Client: My target is a tetratricopeptide repeat protein from Lysinibacillus: MKNKAIDTMISGLKEPLTDLEKSSAFIYIGQLYVDLKEYNKASEYFHKGLKIVEHQEFYFSPNFSKIIKIFIKNEELEKATYWLENFKRRIPFDKKFSKTR

My starting binder is this nanobody: QVQLQESGGGLVQAGGSLRLSCAASGRASSIALVGWFRQAPGKEREFVATIILNLGLTYYTDSVKGRFTISRDNAKNTVYLQMNSLKPDDTAVYYCAATERVRNKFSEPERYDYWGQGTQVTVSS

The two are predicted to dock like this:
């Protein structure tokens, strides 16, 4: 079921999507890989999804702390630090980013 | 130059608790990453826990997760390892280690530039 959902999401990426929509799709694929315990693939999709929108405004999601934890679990401390610092710089836009851990 | 001093080790019965301290001196404000390692007799030094100081992120090896908590006191340049529900298998010399760089593969001892002298923890059954 998870692999079929991944295939469906990847197929949907062929459509014309905004950057925010592409980012959300990559992050969702990353979450499916977490459920499959394929943490390297999860990390890859999370990073790619965030890179697409790294210079744009977006609202906080509770999933961002989970993403940081996956980077740490993979011992990818540089990615974890990079994205946590990016998220904390967004607090003036959305105060909920103060919750990212 | 950074100097690290562990304290808080000792003898405790299984199920008990200890709190280890790692006090940093010298250029302590330059430290980015602090880890705890342990070494039982006849074994290689193994990773226990780490904290990224400026971000407060922590990570634990699976065998201590839920029982050990790493924390810091910025005012004292001190990192703590709270060890609860201790088991005989936790018996080891515990070392704190530090580096000035945020680095991947933080479970590898080679990533750390500064080391304390170690403190013995002995858990009796």
């Amino acid at each position: 079921m998870k692999n079929k959902a991944i295939d469906t999401m990847i197929s949907g990426l062929k459509e014309p999507l905004t950057d925010l929509e592409k980012s959300s799709a990559f992050i969702y694929i990353g979450q499916l890989y977490v459920d499959l315990k394929e943490y390297n693939k999860a990390s890859e999709y999370f990073h790619k999804g965030l890179k697409i929108v790294e210079h744009q405004e977006f609202y906080f999601s509770p999933n961002f702390s989970k993403i940081i934890k996956i980077f740490i679990k993979n011992e990818e401390l540089e990615k974890a630090t990079y994205w946590l610092e990016n998220f904390k710089r967004r607090i003036p836009f959305d105060k909920k980013f103060s919750k990212t851990r | 130059q950074v100097q690290l001093q562990e304290s808080g080790g000792g003898l405790v019965q299984a199920g008990g608790s200890l709190r280890l301290s790692c006090a940093a001196s010298g250029r302590a404000s330059s430290i980015a990453l602090v880890g705890w390692f342990r070494q039982a007799p006849g074994k290689e030094r193994e990773f226990v826990a780490t904290i990224i100081l400026n971000l407060g992120l922590t990570y634990y090896t699976d065998s201590v997760k839920g029982r050990f908590t790493i924390s810091r006191d910025n005012a004292k340049n001190t990192v703590y390892l709270q060890m609860n529900s201790l088991k005989p298998d936790d018996t080891a010399v515990y070392y704190c280690a530090a580096t000035e760089r945020v680095r991947n593969k933080f479970s590898e001892p080679e990533r750390y530039d500064y080391w304390g002298q170690g403190t013995q923890v002995t858990v009796s059954s």

Where do they meet?

Consultant: On a mostly helical patch. Counting sequentially along each chain, without antibody numbering, the binder's CDR2 residues L55, L57 and Y59 cover target I68, I72, K73, T81 and L84. Binder L33, I52, V102 and F106 surround target L77, while CDR3 residues 104 to 107 hydrogen-bond along target E75 to E78. All structures and outcomes here are computed, not measured.

Client: With that design as the reference, does the swap V102->L reduce binding?

Consultant: No, predicted binding holds. Valine rests against target L77, and leucine also reaches T81. The extra contact brings no clear benefit, so the reference stays.

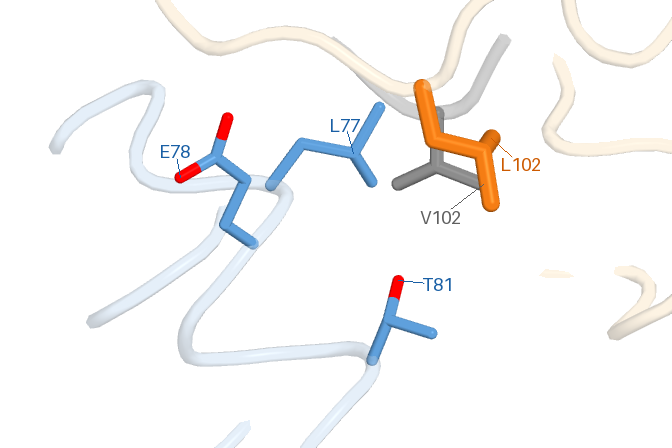
Binder swap V102->L, with the old side chain gray, the new one orange, and target L77, E78 and T81 blue. In every panel, a dashed line is a polar contact in that particular model; the discussion ignores those that don't recur across predictions.

Client: What do L57->A and N104->M do to complex formation?

Consultant: It is predicted to be strongly disfavoured, and the mutant has no reliable placement. Alanine probably gives up leucine's packing against target I68, I72 and L84, and methionine cannot replace asparagine's hydrogen bonds to the target backbone at L77 and E78. Either loss could be responsible.

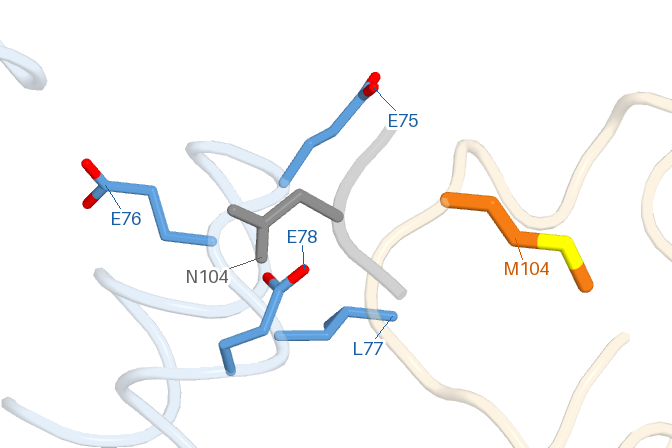
Binder swap N104->M beside target E75, E76, L77 and E78.

Client: Is the mutant with T58->M, N104->H and S107->H predicted to bind better?

Consultant: No, far worse, with no dependable bound structure. Binder T58 only grazes target I72, but N104 bonds to the target backbone and S107 to target E75. Histidine rings may fit those polar sites poorly, though no swap is isolated.

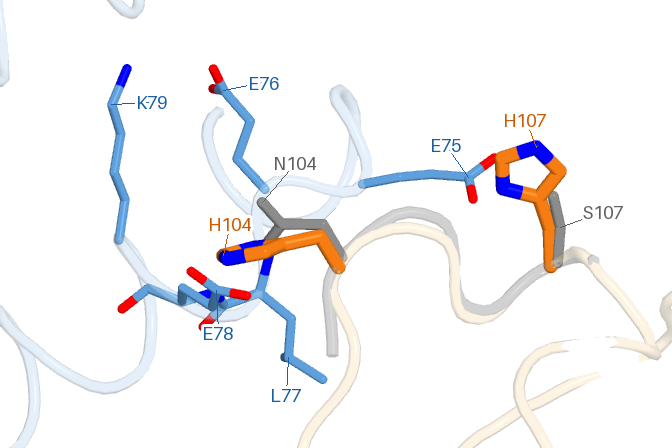
Binder swaps N104->H and S107->H, overlaid on the reference pose, with target E75 to K79.

Client: Do K105->S, F106->M and S107->N reduce binding?

Consultant: Yes, predicted binding falls sharply, and the mutant's position is uncertain. All three original residues hydrogen-bond to target E75 through their backbones, and binder F106 also lies against target I72 and L77. Changing them together may disturb the loop shape that presents those bonds.

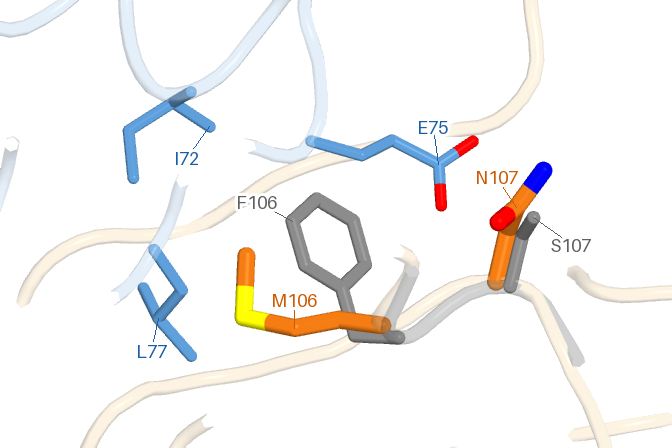
Binder swaps F106->M and S107->N, overlaid on the reference pose, with target I72, E75 and L77.

Client: How do I52->H and N104->D affect complex formation?

Consultant: It is predicted to be favoured, and this mutant becomes the reference. Histidine keeps the contact with target L77 and adds a hydrogen bond to T81. Aspartate preserves the bonds to the target backbone, although it puts a negative charge near target E78. Binder L55 also gains target E85, and binder V102 gains E78. These additions may outweigh the repulsion, but neither swap can take sole credit.

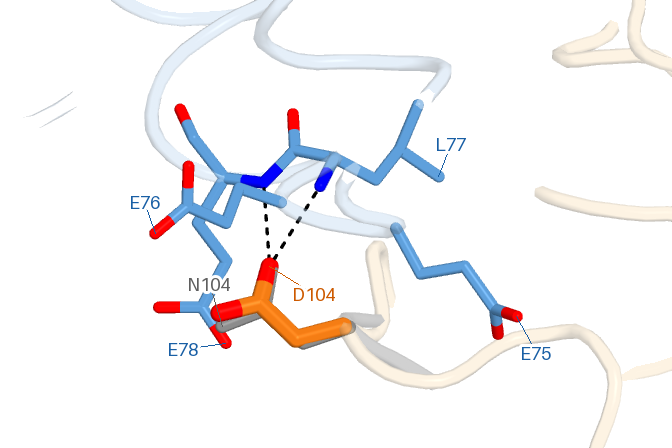
Binder swap N104->D beside target E75, E76, L77 and E78.

Client: Is the R103->L mutant predicted to be the better binder?

Consultant: No, it is predicted to be much worse. Both arginine and leucine merely brush target L77 and E78, so the contacts don't explain it. The positive charge might help near this acidic stretch, or arginine might support the loop's shape.

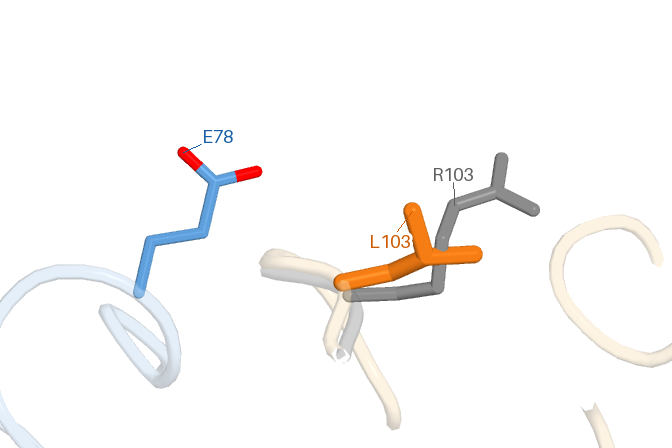
Binder swap R103->L beside target E78.

Client: Do L33->V, N54->S and D104->N weaken binding?

Consultant: No, they are predicted to strengthen it, and all three enter the reference. Valine draws back from target L77, while binder position 54 has no consistent contact before or after. The restored asparagine keeps the bonds to the target backbone, adds one from its own backbone to target E78, and removes the like-charge pairing. Binder V102 loses its E78 contact. Charge relief is a plausible reason, though the other swaps may contribute.

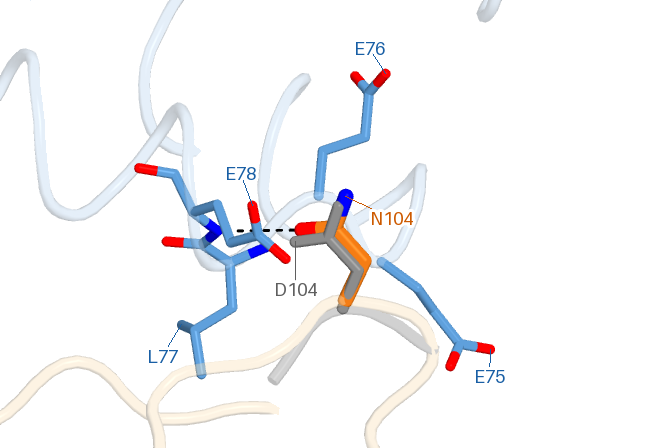
Binder swap D104->N beside target E75, E76, L77 and E78.

Client: What is the prediction for complex formation with F106->K?

Consultant: It is strongly disfavoured, and no convincing complex emerges. Phenylalanine sits against target I72, E75 and L77. Lysine could in principle pair with the glutamate, but its charge is probably costly beside the two hydrophobic side chains.

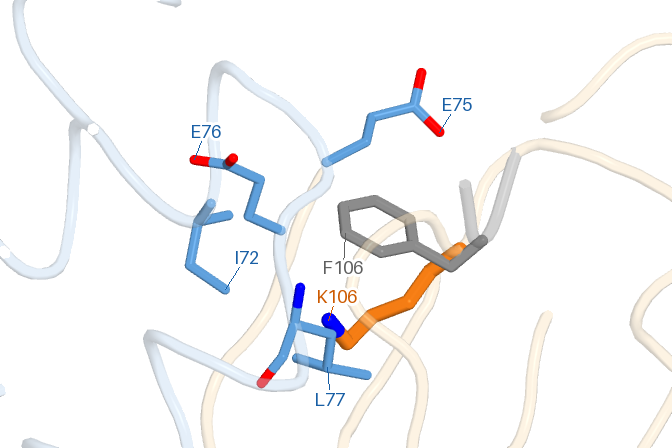
Binder swap F106->K, overlaid on the reference pose, with target I72, E75, E76 and L77.

Client: Is the V102->I mutant expected to bind better?

Consultant: No, it is predicted to be comparable, so the reference keeps valine. Isoleucine retains target L77 and adds E78 and T81, while binder H52 settles against T81 too. As with leucine, touching more of the target makes little difference.

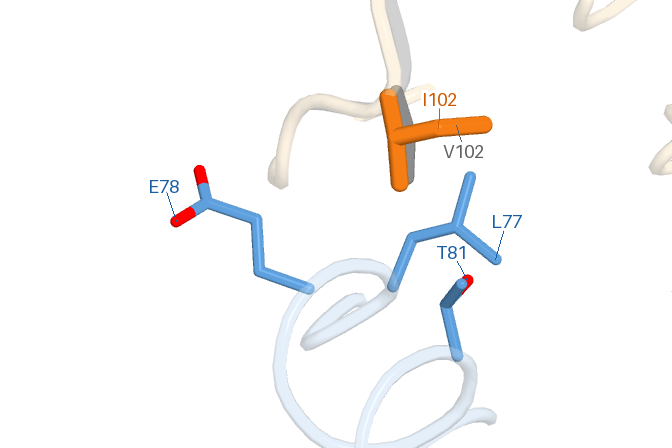
Binder swap V102->I beside target L77, E78 and T81.

Client: Do L55->H and N104->K reduce binding?

Consultant: Yes, the predicted loss is large, with no trustworthy placement. Binder L55 spans target T81, L84, E85 and K88, a surface that may suit a polar ring less well. Lysine's side chain cannot accept hydrogen bonds from the target backbone as asparagine's can. Their effects can't be separated here.

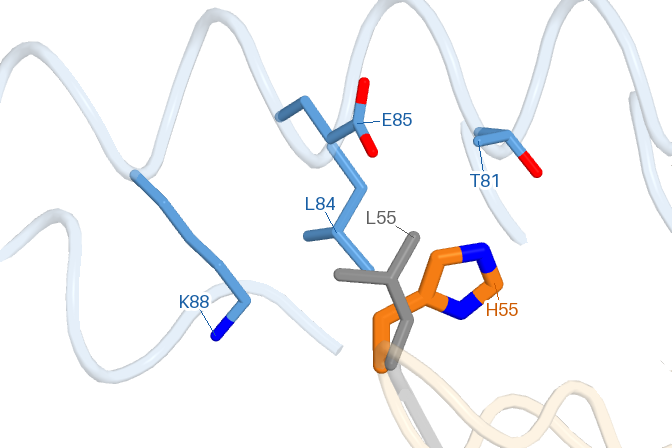
Binder swap L55->H, overlaid on the reference pose, with target T81, L84, E85 and K88.

Client: How does complex formation fare with L57->Y, Y59->Q and R103->I?

Consultant: It is predicted to be heavily disfavoured, leaving the new contacts uncertain. In the reference, binder L57 fits against target I72, A80 and L84, and binder Y59 against target I72 and K73. Tyrosine may crowd the first site, and glutamine removes an aromatic surface from the second. Losing binder R103 could also be enough, judging by R103->L.

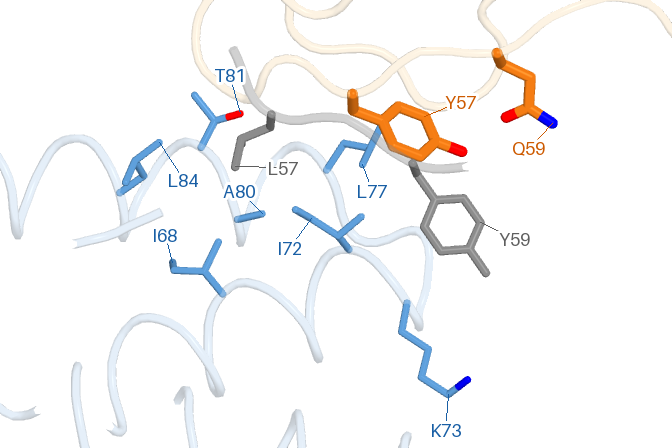
Binder swaps L57->Y and Y59->Q among target residues including I72, K73, A80 and L84.

Client: Is V102->R predicted to make a better binder?

Consultant: No, a far worse one, without a well-defined bound position. Valine, leucine and isoleucine all serve beside target L77, which suggests that this spot takes moderate hydrophobic side chains but not a long, charged one.

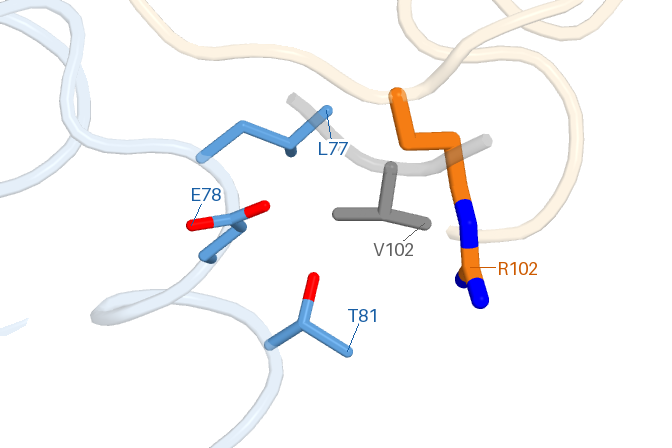
Binder swap V102->R beside target L77, E78 and T81.

Client: Does binding drop with H52->S, T58->V and S107->E?

Consultant: Yes, it is predicted to drop steeply, and the mutant cannot be placed reliably. In this reference, binder H52 only skims target L77 and T81, as binder T58 does target I72. Binder S107, however, hydrogen-bonds to target E75, which glutamate could repel. That is a likely culprit, though unproven in a triple swap.

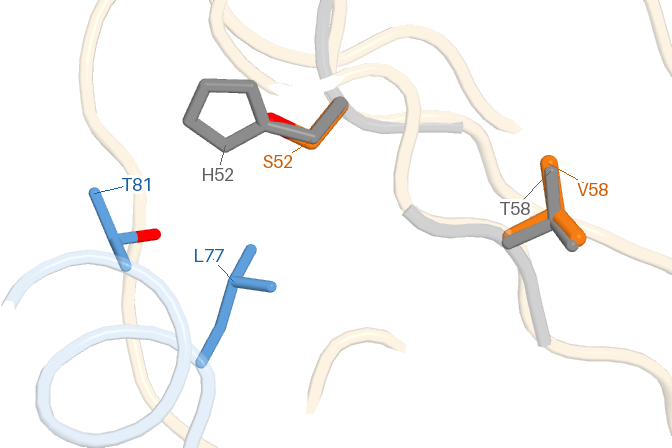
Binder swaps T58->V and H52->S, overlaid on the reference pose, with target L77 and T81.

Client: What does L55->V do to complex formation?

Consultant: It is predicted to be strongly disfavoured. Valine keeps target L84 and E85 but loses T81 and K88. New contacts from binder H52 to target T81 and binder V102 to target E78 don't compensate. Leucine's reach along the helix seems to matter, beyond simply being hydrophobic.

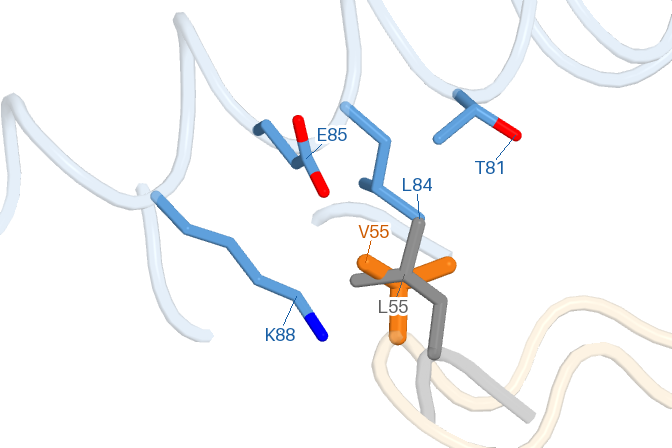
Binder swap L55->V beside target T81, L84, E85 and K88.

Client: Is the mutant with V102->N and K105->E predicted to be the better binder?

Consultant: No, it is predicted to be far worse, and where it would sit is unclear. Asparagine puts a polar group where valine rests on hydrophobic target L77. Binder K105 hydrogen-bonds to target E75 backbone to backbone, which glutamate could also do, but its negative charge may be unwelcome along that acidic stretch. Either swap, or both, could account for the loss.

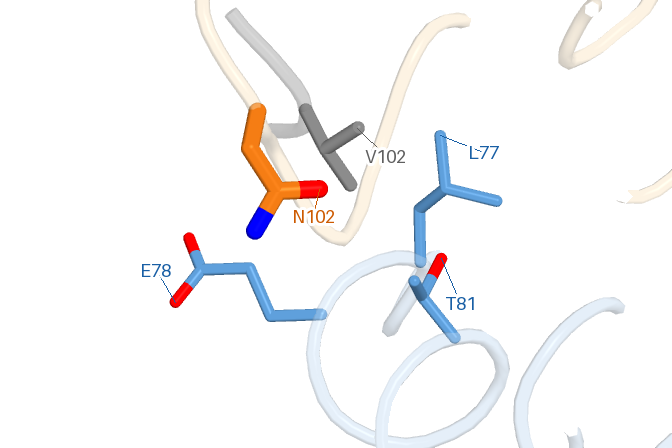
Binder swap V102->N, overlaid on the reference pose, with target L77, E78 and T81.

Client: Does F106->P reduce binding?

Consultant: No, it increases predicted binding, and this mutant becomes the reference. Proline still lies against target E75 and L77, but loses I72 and, having no backbone NH, the hydrogen bond to E75. Binder H52 gains packing against target T81, and binder Y59 trades target K73 for E75. Proline may hold the loop in a useful shape while staying nonpolar, though the contacts alone don't establish that.

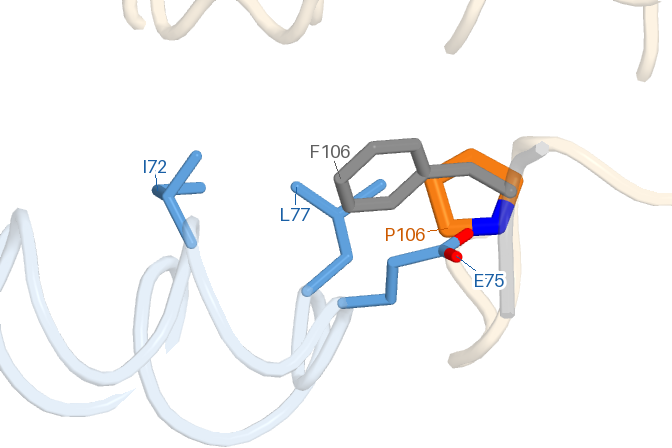
Binder swap F106->P beside target I72, E75 and L77.

Client: Which design comes out best overall?

Consultant: That one, carrying L33->V, I52->H, N54->S and F106->P. It is predicted to bind far better than the start, with a confidently modelled interface. Its sequence is: QVQLQESGGGLVQAGGSLRLSCAASGRASSIAVVGWFRQAPGKEREFVATIHLSLGLTYYTDSVKGRFTISRDNAKNTVYLQMNSLKPDDTAVYYCAATERVRNKPSEPERYDYWGQGTQVTVSS

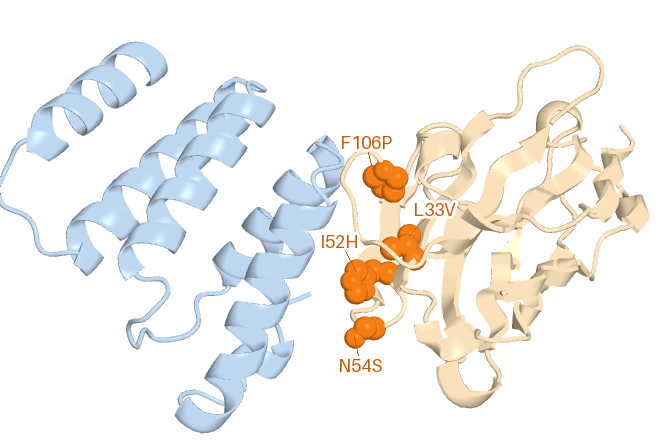
The final complex, with the target pale blue, the binder pale orange, and side chains that differ from the start as orange spheres.

Client: So what does this target want from a binder?

Consultant: The predictions favour hydrophobic cover for its helices and hydrogen bonds along its E75 to E78 stretch. In CDR2, that means leucines at 55 and 57 around target L84, Y59 against target I72, and H52 beside target T81, although only L55 is tested alone.

In CDR3, they favour a moderate aliphatic side chain at 102 and proline at 106, both against target L77. Neutral N104 bonds to the target backbone, while small, polar S107 and the backbone of K105 hold target E75. Binder R103 is worth keeping despite its slight contact.

They argue against shortening binder L55 or putting positive charge at 102 or 106. Less certainly, because those swaps come in combinations, they also discourage bulkier side chains at 104 and larger or acidic ones at 107.